The target is an acyl-CoA thioesterase from Bacteroidota.

Target sequence: MKSEVYEKTIQVKAEHLDALQHVNNVVFLQWVQDIAGEHWLSKSNDAFNQKFYWVVLDHHIEYKGQAFLSDSIIVKTYVERNEGVRSLRVVEFFNNDKCIVKAKTNWCLIDKARQRPTRVPKEVDDMFFTDL

Starting nanobody, numbered sequentially along its chain: QVQLQESGGGLVQPGGSLRLSCAASGLTTTAYWMSWYRQAPGKERELVATTYTGIAGPQYADSVKGRFTISRDNAKNTVSLQMNSLKPEDTAVYYCNLGLVVGSETEDYWGQGTQVTVSS

All structures and binding outcomes described here are computed predictions, and none comes from an experiment.

## Round 1

The binder's Tyr52 goes to Arg and Gly99 to Leu. Tyr52 rests against target Val55 and hydrogen-bonds to the Val56 backbone, while Gly99 grazes target Arg116. Predicted affinity is essentially unchanged, so the starting design remains the reference, the best so far.

Arg52 only brushes target Tyr53 and Val55. Leu99 lies against target Arg116 and Pro117, but the binder's Trp33 and Ser35 let go of that arginine. Gains and losses may cancel.

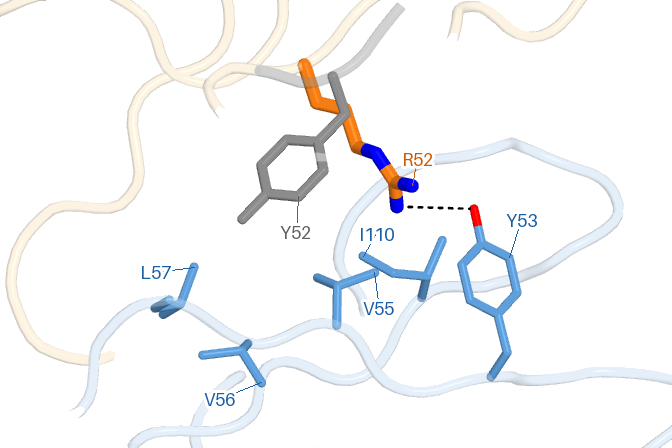
Tyr52 to Arg near target Tyr53, Val55 and Val56, with the old side chain gray, the new one orange and target residues blue. Only one of the repeated predictions is pictured each time, with dashes for its possible hydrogen bonds; the text goes by what most predictions agree on, which may be fewer bonds.

## Round 2

The swaps are Thr50 to Asn, Gly103 to Leu and Asp108 to Asn. Target Arg116 takes a hydrogen bond from Thr50 and a salt bridge from Asp108, and target Arg86 bonds to the Gly103 backbone. Predicted affinity is far lower.

No reliable binding geometry emerges. Removing the charge that pairs with target Arg116 is a plausible cause, though the swaps cannot be separated.

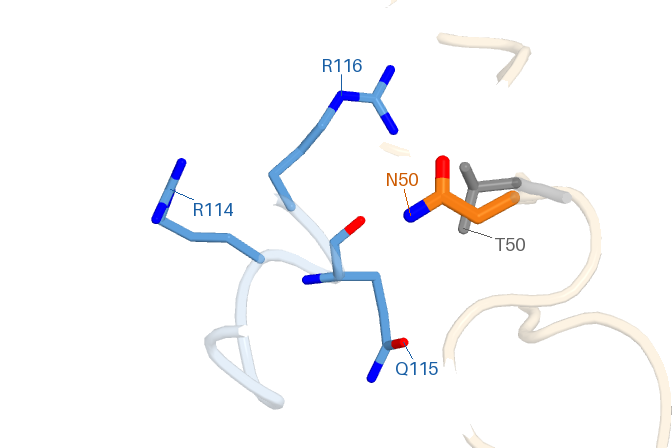
Thr50 to Asn, overlaid on the reference pose beside target Arg114, Gln115 and Arg116.

## Round 3

In CDR3, Gly99 goes to Asn and Val102 to Ile. The glycine skims target Arg116, and the valine has no lasting partner. Predicted affinity is higher, and this variant becomes the reference.

Asn99 lightly touches target Arg116 and Pro117, and Ile102 stays unengaged. The binder's Thr106 gains contact with target Val85, while its Trp33 and Ser35 lose target Arg116. The loop may settle differently, but the contacts give no clear explanation.

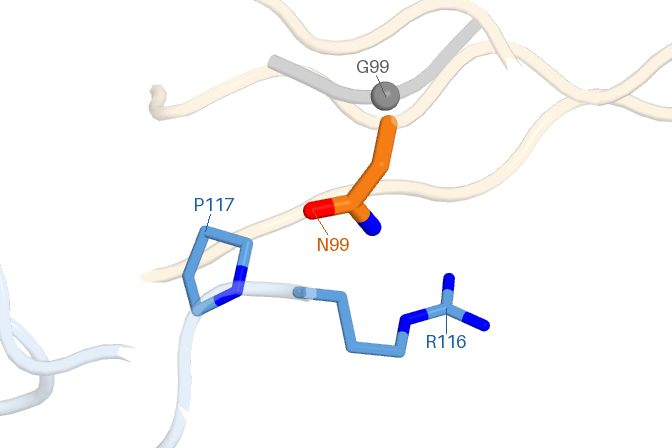
Gly99 to Asn beside target Arg116 and Pro117.

## Round 4

This round combines Thr29 to Val, Asn99 to Leu and Leu100 to Pro. Of the old residues, only Asn99 reaches the target, faintly, at Arg116 and Pro117. The result is a much lower predicted affinity.

The binder cannot be placed with confidence. Proline restricts the backbone and may distort CDR3, although its effect is not isolated.

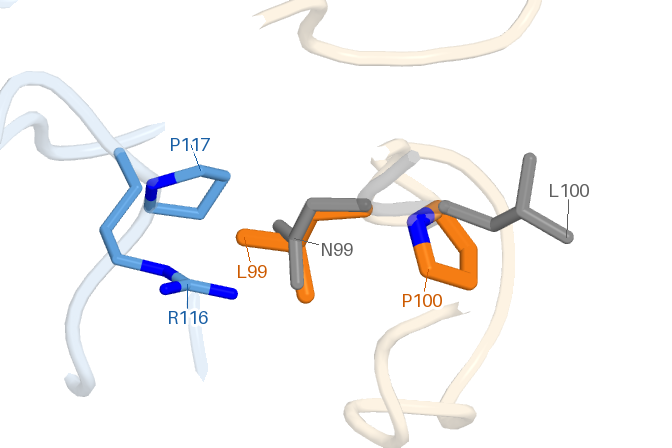
Asn99 to Leu and Leu100 to Pro, superimposed on the reference pose near target Arg116 and Pro117.

## Round 5

Tyr52 goes to His, Ala56 to Phe and Asn99 to Ser. Tyr52 engages target Val55 and Val56, Ala56 just reaches target Val55, and Asn99 brushes target Arg116 and Pro117. Predicted affinity falls far below the reference.

The modelled complex is too uncertain to assign contacts. A bulky ring at position 56 could crowd the surface around target Val55, but this is conjecture.

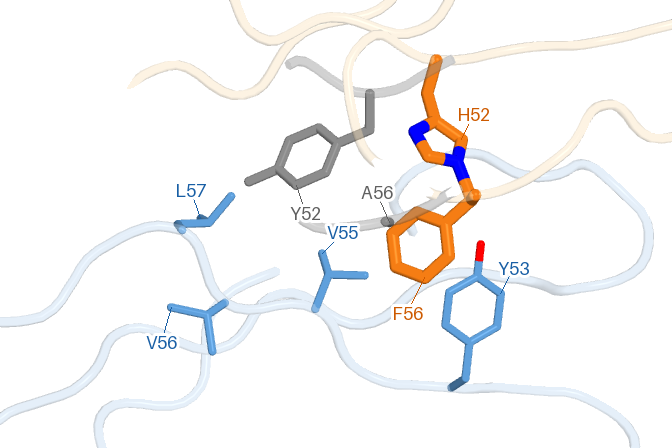
Tyr52 to His and Ala56 to Phe, with target Tyr53, Val55, Val56 and Leu57.

## Round 6

The swaps are Gln59 to Thr, Asn99 to Tyr and Ser104 to Thr. Gln59 leans on target Gln115, and Asn99 grazes target Arg116 and Pro117. Ser104 meets target Glu83 and shares a backbone hydrogen bond with target Val85. Predicted affinity is lower.

Both threonines keep the old contacts, and Tyr99 presses more fully on its partners. The binder's Val101, however, trades target Leu57 for Pro117, suggesting that added bulk shifts the loop unfavorably.

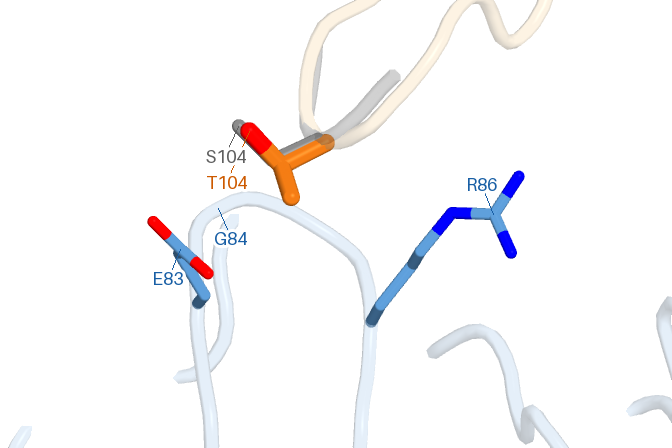
Ser104 to Thr beside target Glu83, Gly84 and Arg86.

## Round 7

Here Tyr52 to Leu and Asn99 to His accompany Ser104 to Thr. On the target, the tyrosine contacts Val55 and Val56, the asparagine skims Arg116 and Pro117, and the serine meets Glu83 and Val85. The variant has far lower predicted affinity.

Without a dependable pose, no particular contact can be blamed. Thr104 appears in both this round and the previous one, which casts suspicion on its branched side chain.

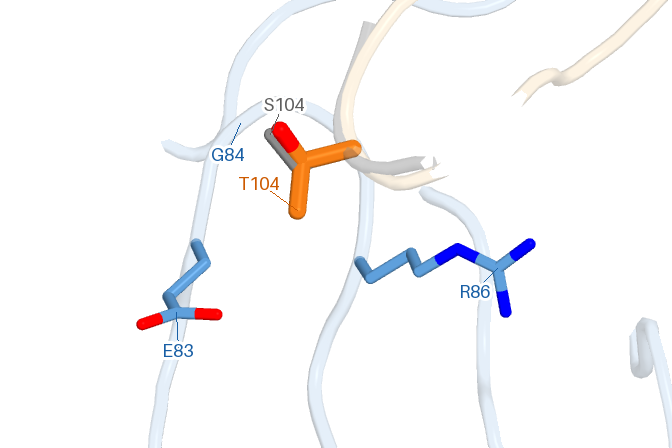
Ser104 to Thr, shown with target Glu83, Gly84 and Arg86.

## Round 8

Asn99 goes to Asp, Glu105 to Lys and Thr106 to Ser. Asn99 sits at the edge of target Arg116, Glu105 forms a salt bridge with target Arg119, and Thr106 lies against target Val85 and Pro117. Predicted affinity comes out lower.

Asp99 gains a salt bridge to target Arg116, but Lys105 finds no partner and Ser106 loses target Val85. Reversing a complementary charge and removing a methyl group probably cost more than the new pair supplies.

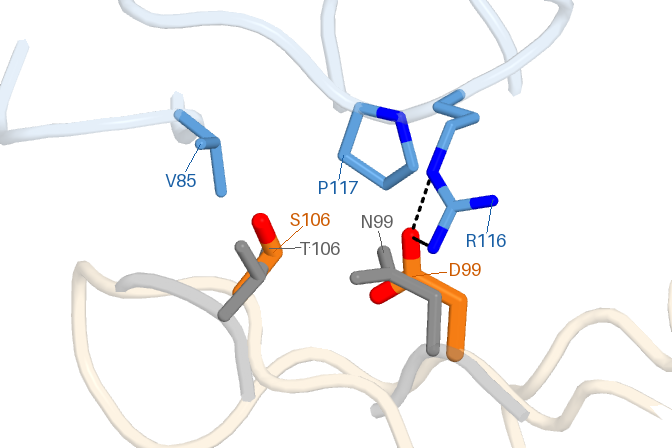
Thr106 to Ser and Asn99 to Asp near target Val85, Arg116 and Pro117.

## Round 9

Tyr52 to Phe is paired with Thr106 to Ile. Tyr52 touches target Val55 and bonds to the Val56 backbone, and Thr106 covers target Val85 and Pro117. Predicted affinity is sharply lower.

Both new residues keep the packing, but Phe52 has no hydroxyl for the hydrogen bond, and the binder's Val101 leaves target Leu57. The missing bond, a loop displaced by the larger isoleucine, or both could be responsible.

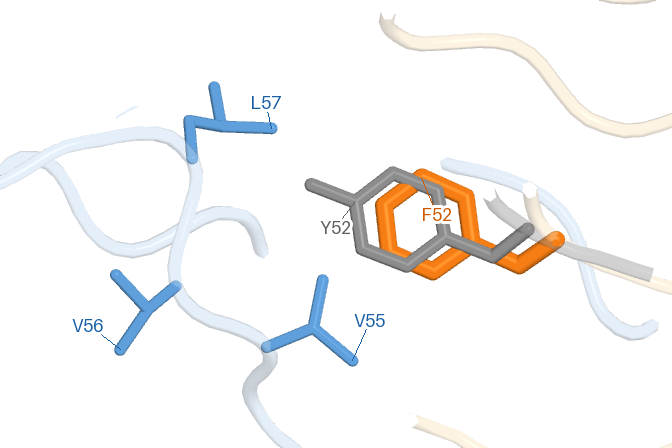
Tyr52 to Phe beside target Val55, Val56 and Leu57.

## Round 10

Thr29 goes to Val in CDR1 and Leu100 to Ala in CDR3. Neither old residue touches the target consistently. With higher predicted affinity, this design takes over as the reference.

The new residues make no lasting contact either, so the interface does not explain the gain. Since Val29 is tolerated here, the loss in round 4 more likely arose in CDR3.

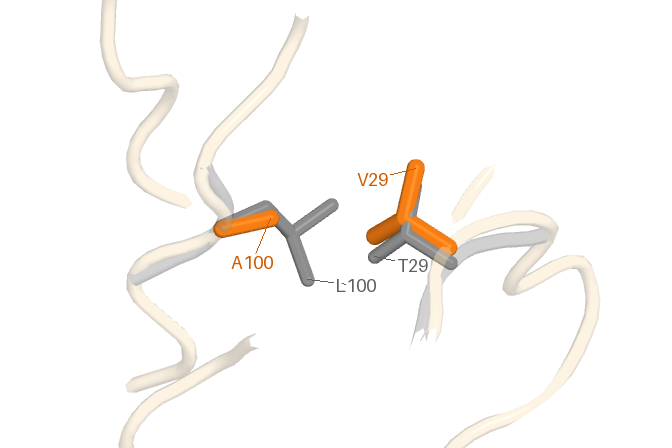
Thr29 to Val and Leu100 to Ala, with no target residue close enough to draw.

## Round 11

The swaps are Tyr52 to Arg, Asn99 to Leu and Gly103 to Leu. Tyr52 holds target Val55 and Val56, Asn99 now rests on target Arg116, and the Gly103 backbone bonds to target Arg86. Predicted affinity is lower by a wide margin.

Both hydrogen bonds survive, and Leu99 contacts target Arg116 and Pro117. Yet Arg52 gives up the packing on target Val55, and the binder's Leu47 loses target Gln115. Because Arg52 and Leu99 were tolerated together in round 1, Leu103 is the leading suspect, perhaps because the loop needs glycine's flexibility.

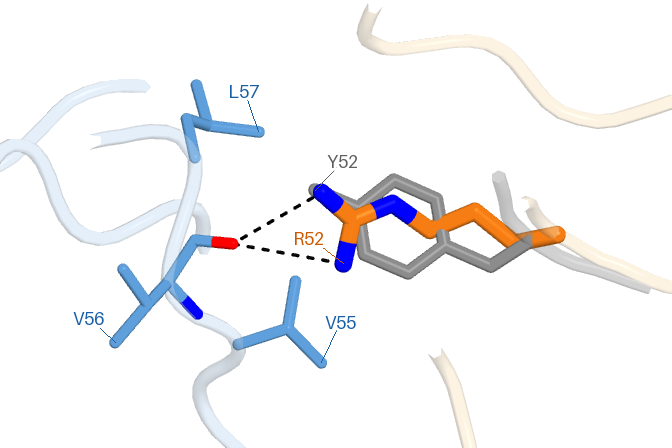
Tyr52 to Arg near target Val55, Val56 and Leu57.

## Round 12

Within CDR2, Thr53 goes to Ser, Ile55 to Glu and Gly57 to Pro. None has a persistent target contact. Predicted affinity is higher, and all three swaps pass into the reference.

The replacements also lack steady partners. Proline might stiffen the loop carrying Tyr52, and glutamate might suit an arginine-rich site from a distance, but no contact confirms either idea.

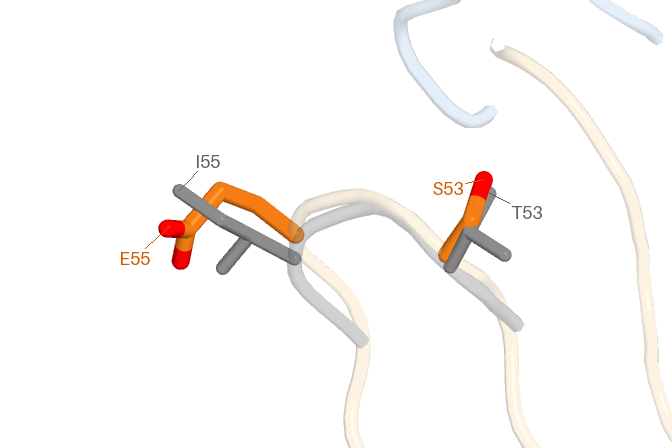
Thr53 to Ser and Ile55 to Glu, with no target residue within drawing range.

## Round 13

Ser104, which meets target Glu83 and Val85, goes to Asn, and Asp108, the salt-bridge partner of target Arg116, goes to Ser. The pair gives lower predicted affinity.

Asn104 preserves the serine's contacts, whereas Ser108 scarcely reaches the arginine. Target Val85 also passes from the binder's Thr106 to Val101. The lost charge pair is the simplest explanation.

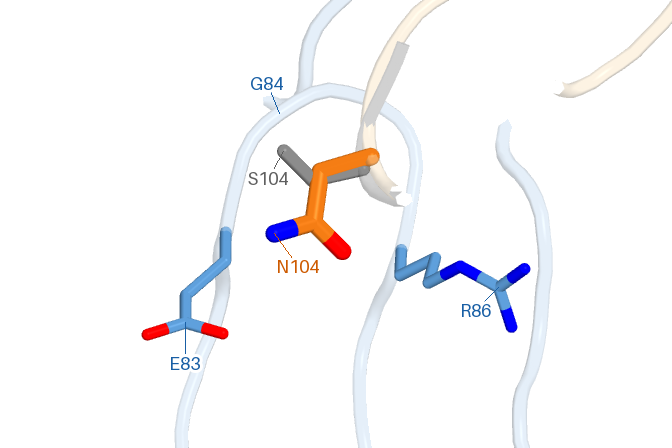
Ser104 to Asn beside target Glu83, Gly84 and Arg86.

## Round 14

This round brings Trp33 to Val, Ser104 to Met and Glu105 to Trp. Trp33 spans target Val55, Ile110 and Pro117, Ser104 adjoins target Glu83 and Val85, and Glu105 pairs with target Arg119. Predicted affinity is much lower.

No trustworthy pose is found. Valine is probably too small to cover the nonpolar patch, and Trp105 cannot form a salt bridge, so several losses may combine.

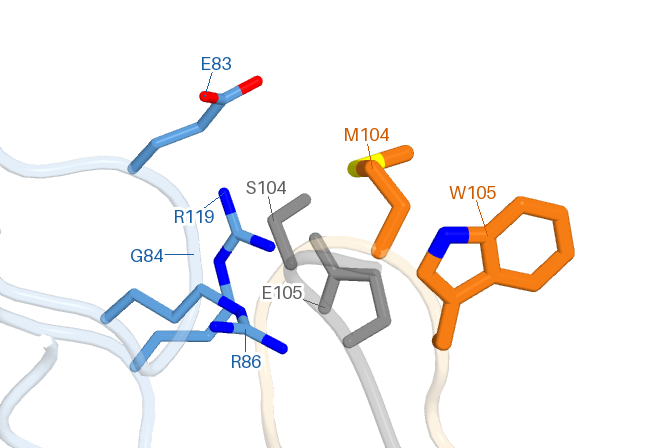
Ser104 to Met and Glu105 to Trp, laid over the reference pose near target Glu83, Gly84, Arg86 and Arg119.

## Round 15

Thr30 and Ala31 each go to Ser, and Tyr52 goes to Phe. Thr30 has no regular partner, Ala31 grazes target Leu57, and Tyr52 engages target Val55 and Val56. Predicted affinity stays about level, and the reference stands.

The serines behave like their predecessors. Phe52 loses the hydrogen bond but lies against both target Val55 and Leu57, which may compensate. The hydroxyl thus seems dispensable here, pointing toward Ile106 in round 9, although the surrounding sequence differs.

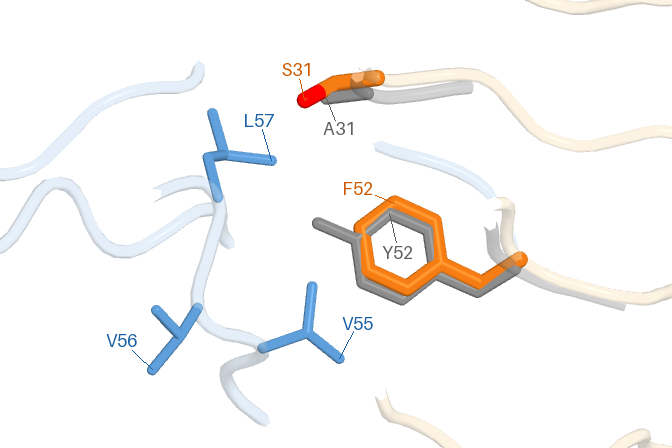
Tyr52 to Phe and Ala31 to Ser near target Val55, Val56 and Leu57.

## What the predictions favor

The best design is the reference from round 12, with a confidently modelled interface and far higher predicted affinity than the start. It carries Thr29 to Val, Thr53 to Ser, Ile55 to Glu, Gly57 to Pro, Gly99 to Asn, Leu100 to Ala and Val102 to Ile.

Final sequence: QVQLQESGGGLVQPGGSLRLSCAASGLTVTAYWMSWYRQAPGKERELVATTYSGEAPPQYADSVKGRFTISRDNAKNTVSLQMNSLKPEDTAVYYCNLNAVIGSETEDYWGQGTQVTVSS

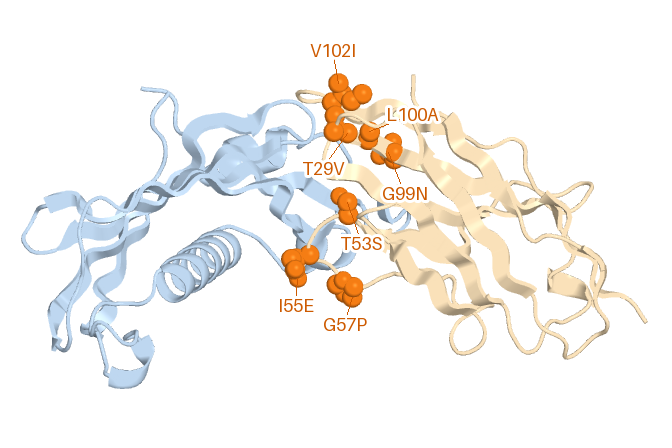
The final complex, with the target pale blue, the binder pale orange and side chains that differ from the start as orange spheres.

The predictions favor aromatic cover for the target's nonpolar patch: Trp33 over target Val55, Ile110 and Pro117, and Tyr52, or possibly Phe, against target Val55. They also favor acids facing its arginines, with Glu105 at target Arg119 and Asp108 at target Arg116. Small residues suit binder positions 103 and 104, whose backbones bond to target Arg86 and Val85. Val101 on target Leu57, Thr106 on target Val85 and Pro117, and Leu47, Thr50 and Gln59 around target Gln115 complete the interface.

Variants that remove those acids, shrink Trp33, enlarge positions 103, 104 or 106, or put proline at 100 all have lower predicted affinity, though each swap comes with others. The predicted gains come from keeping the main contact residues and adjusting nearby loop positions that touch the target little or not at all.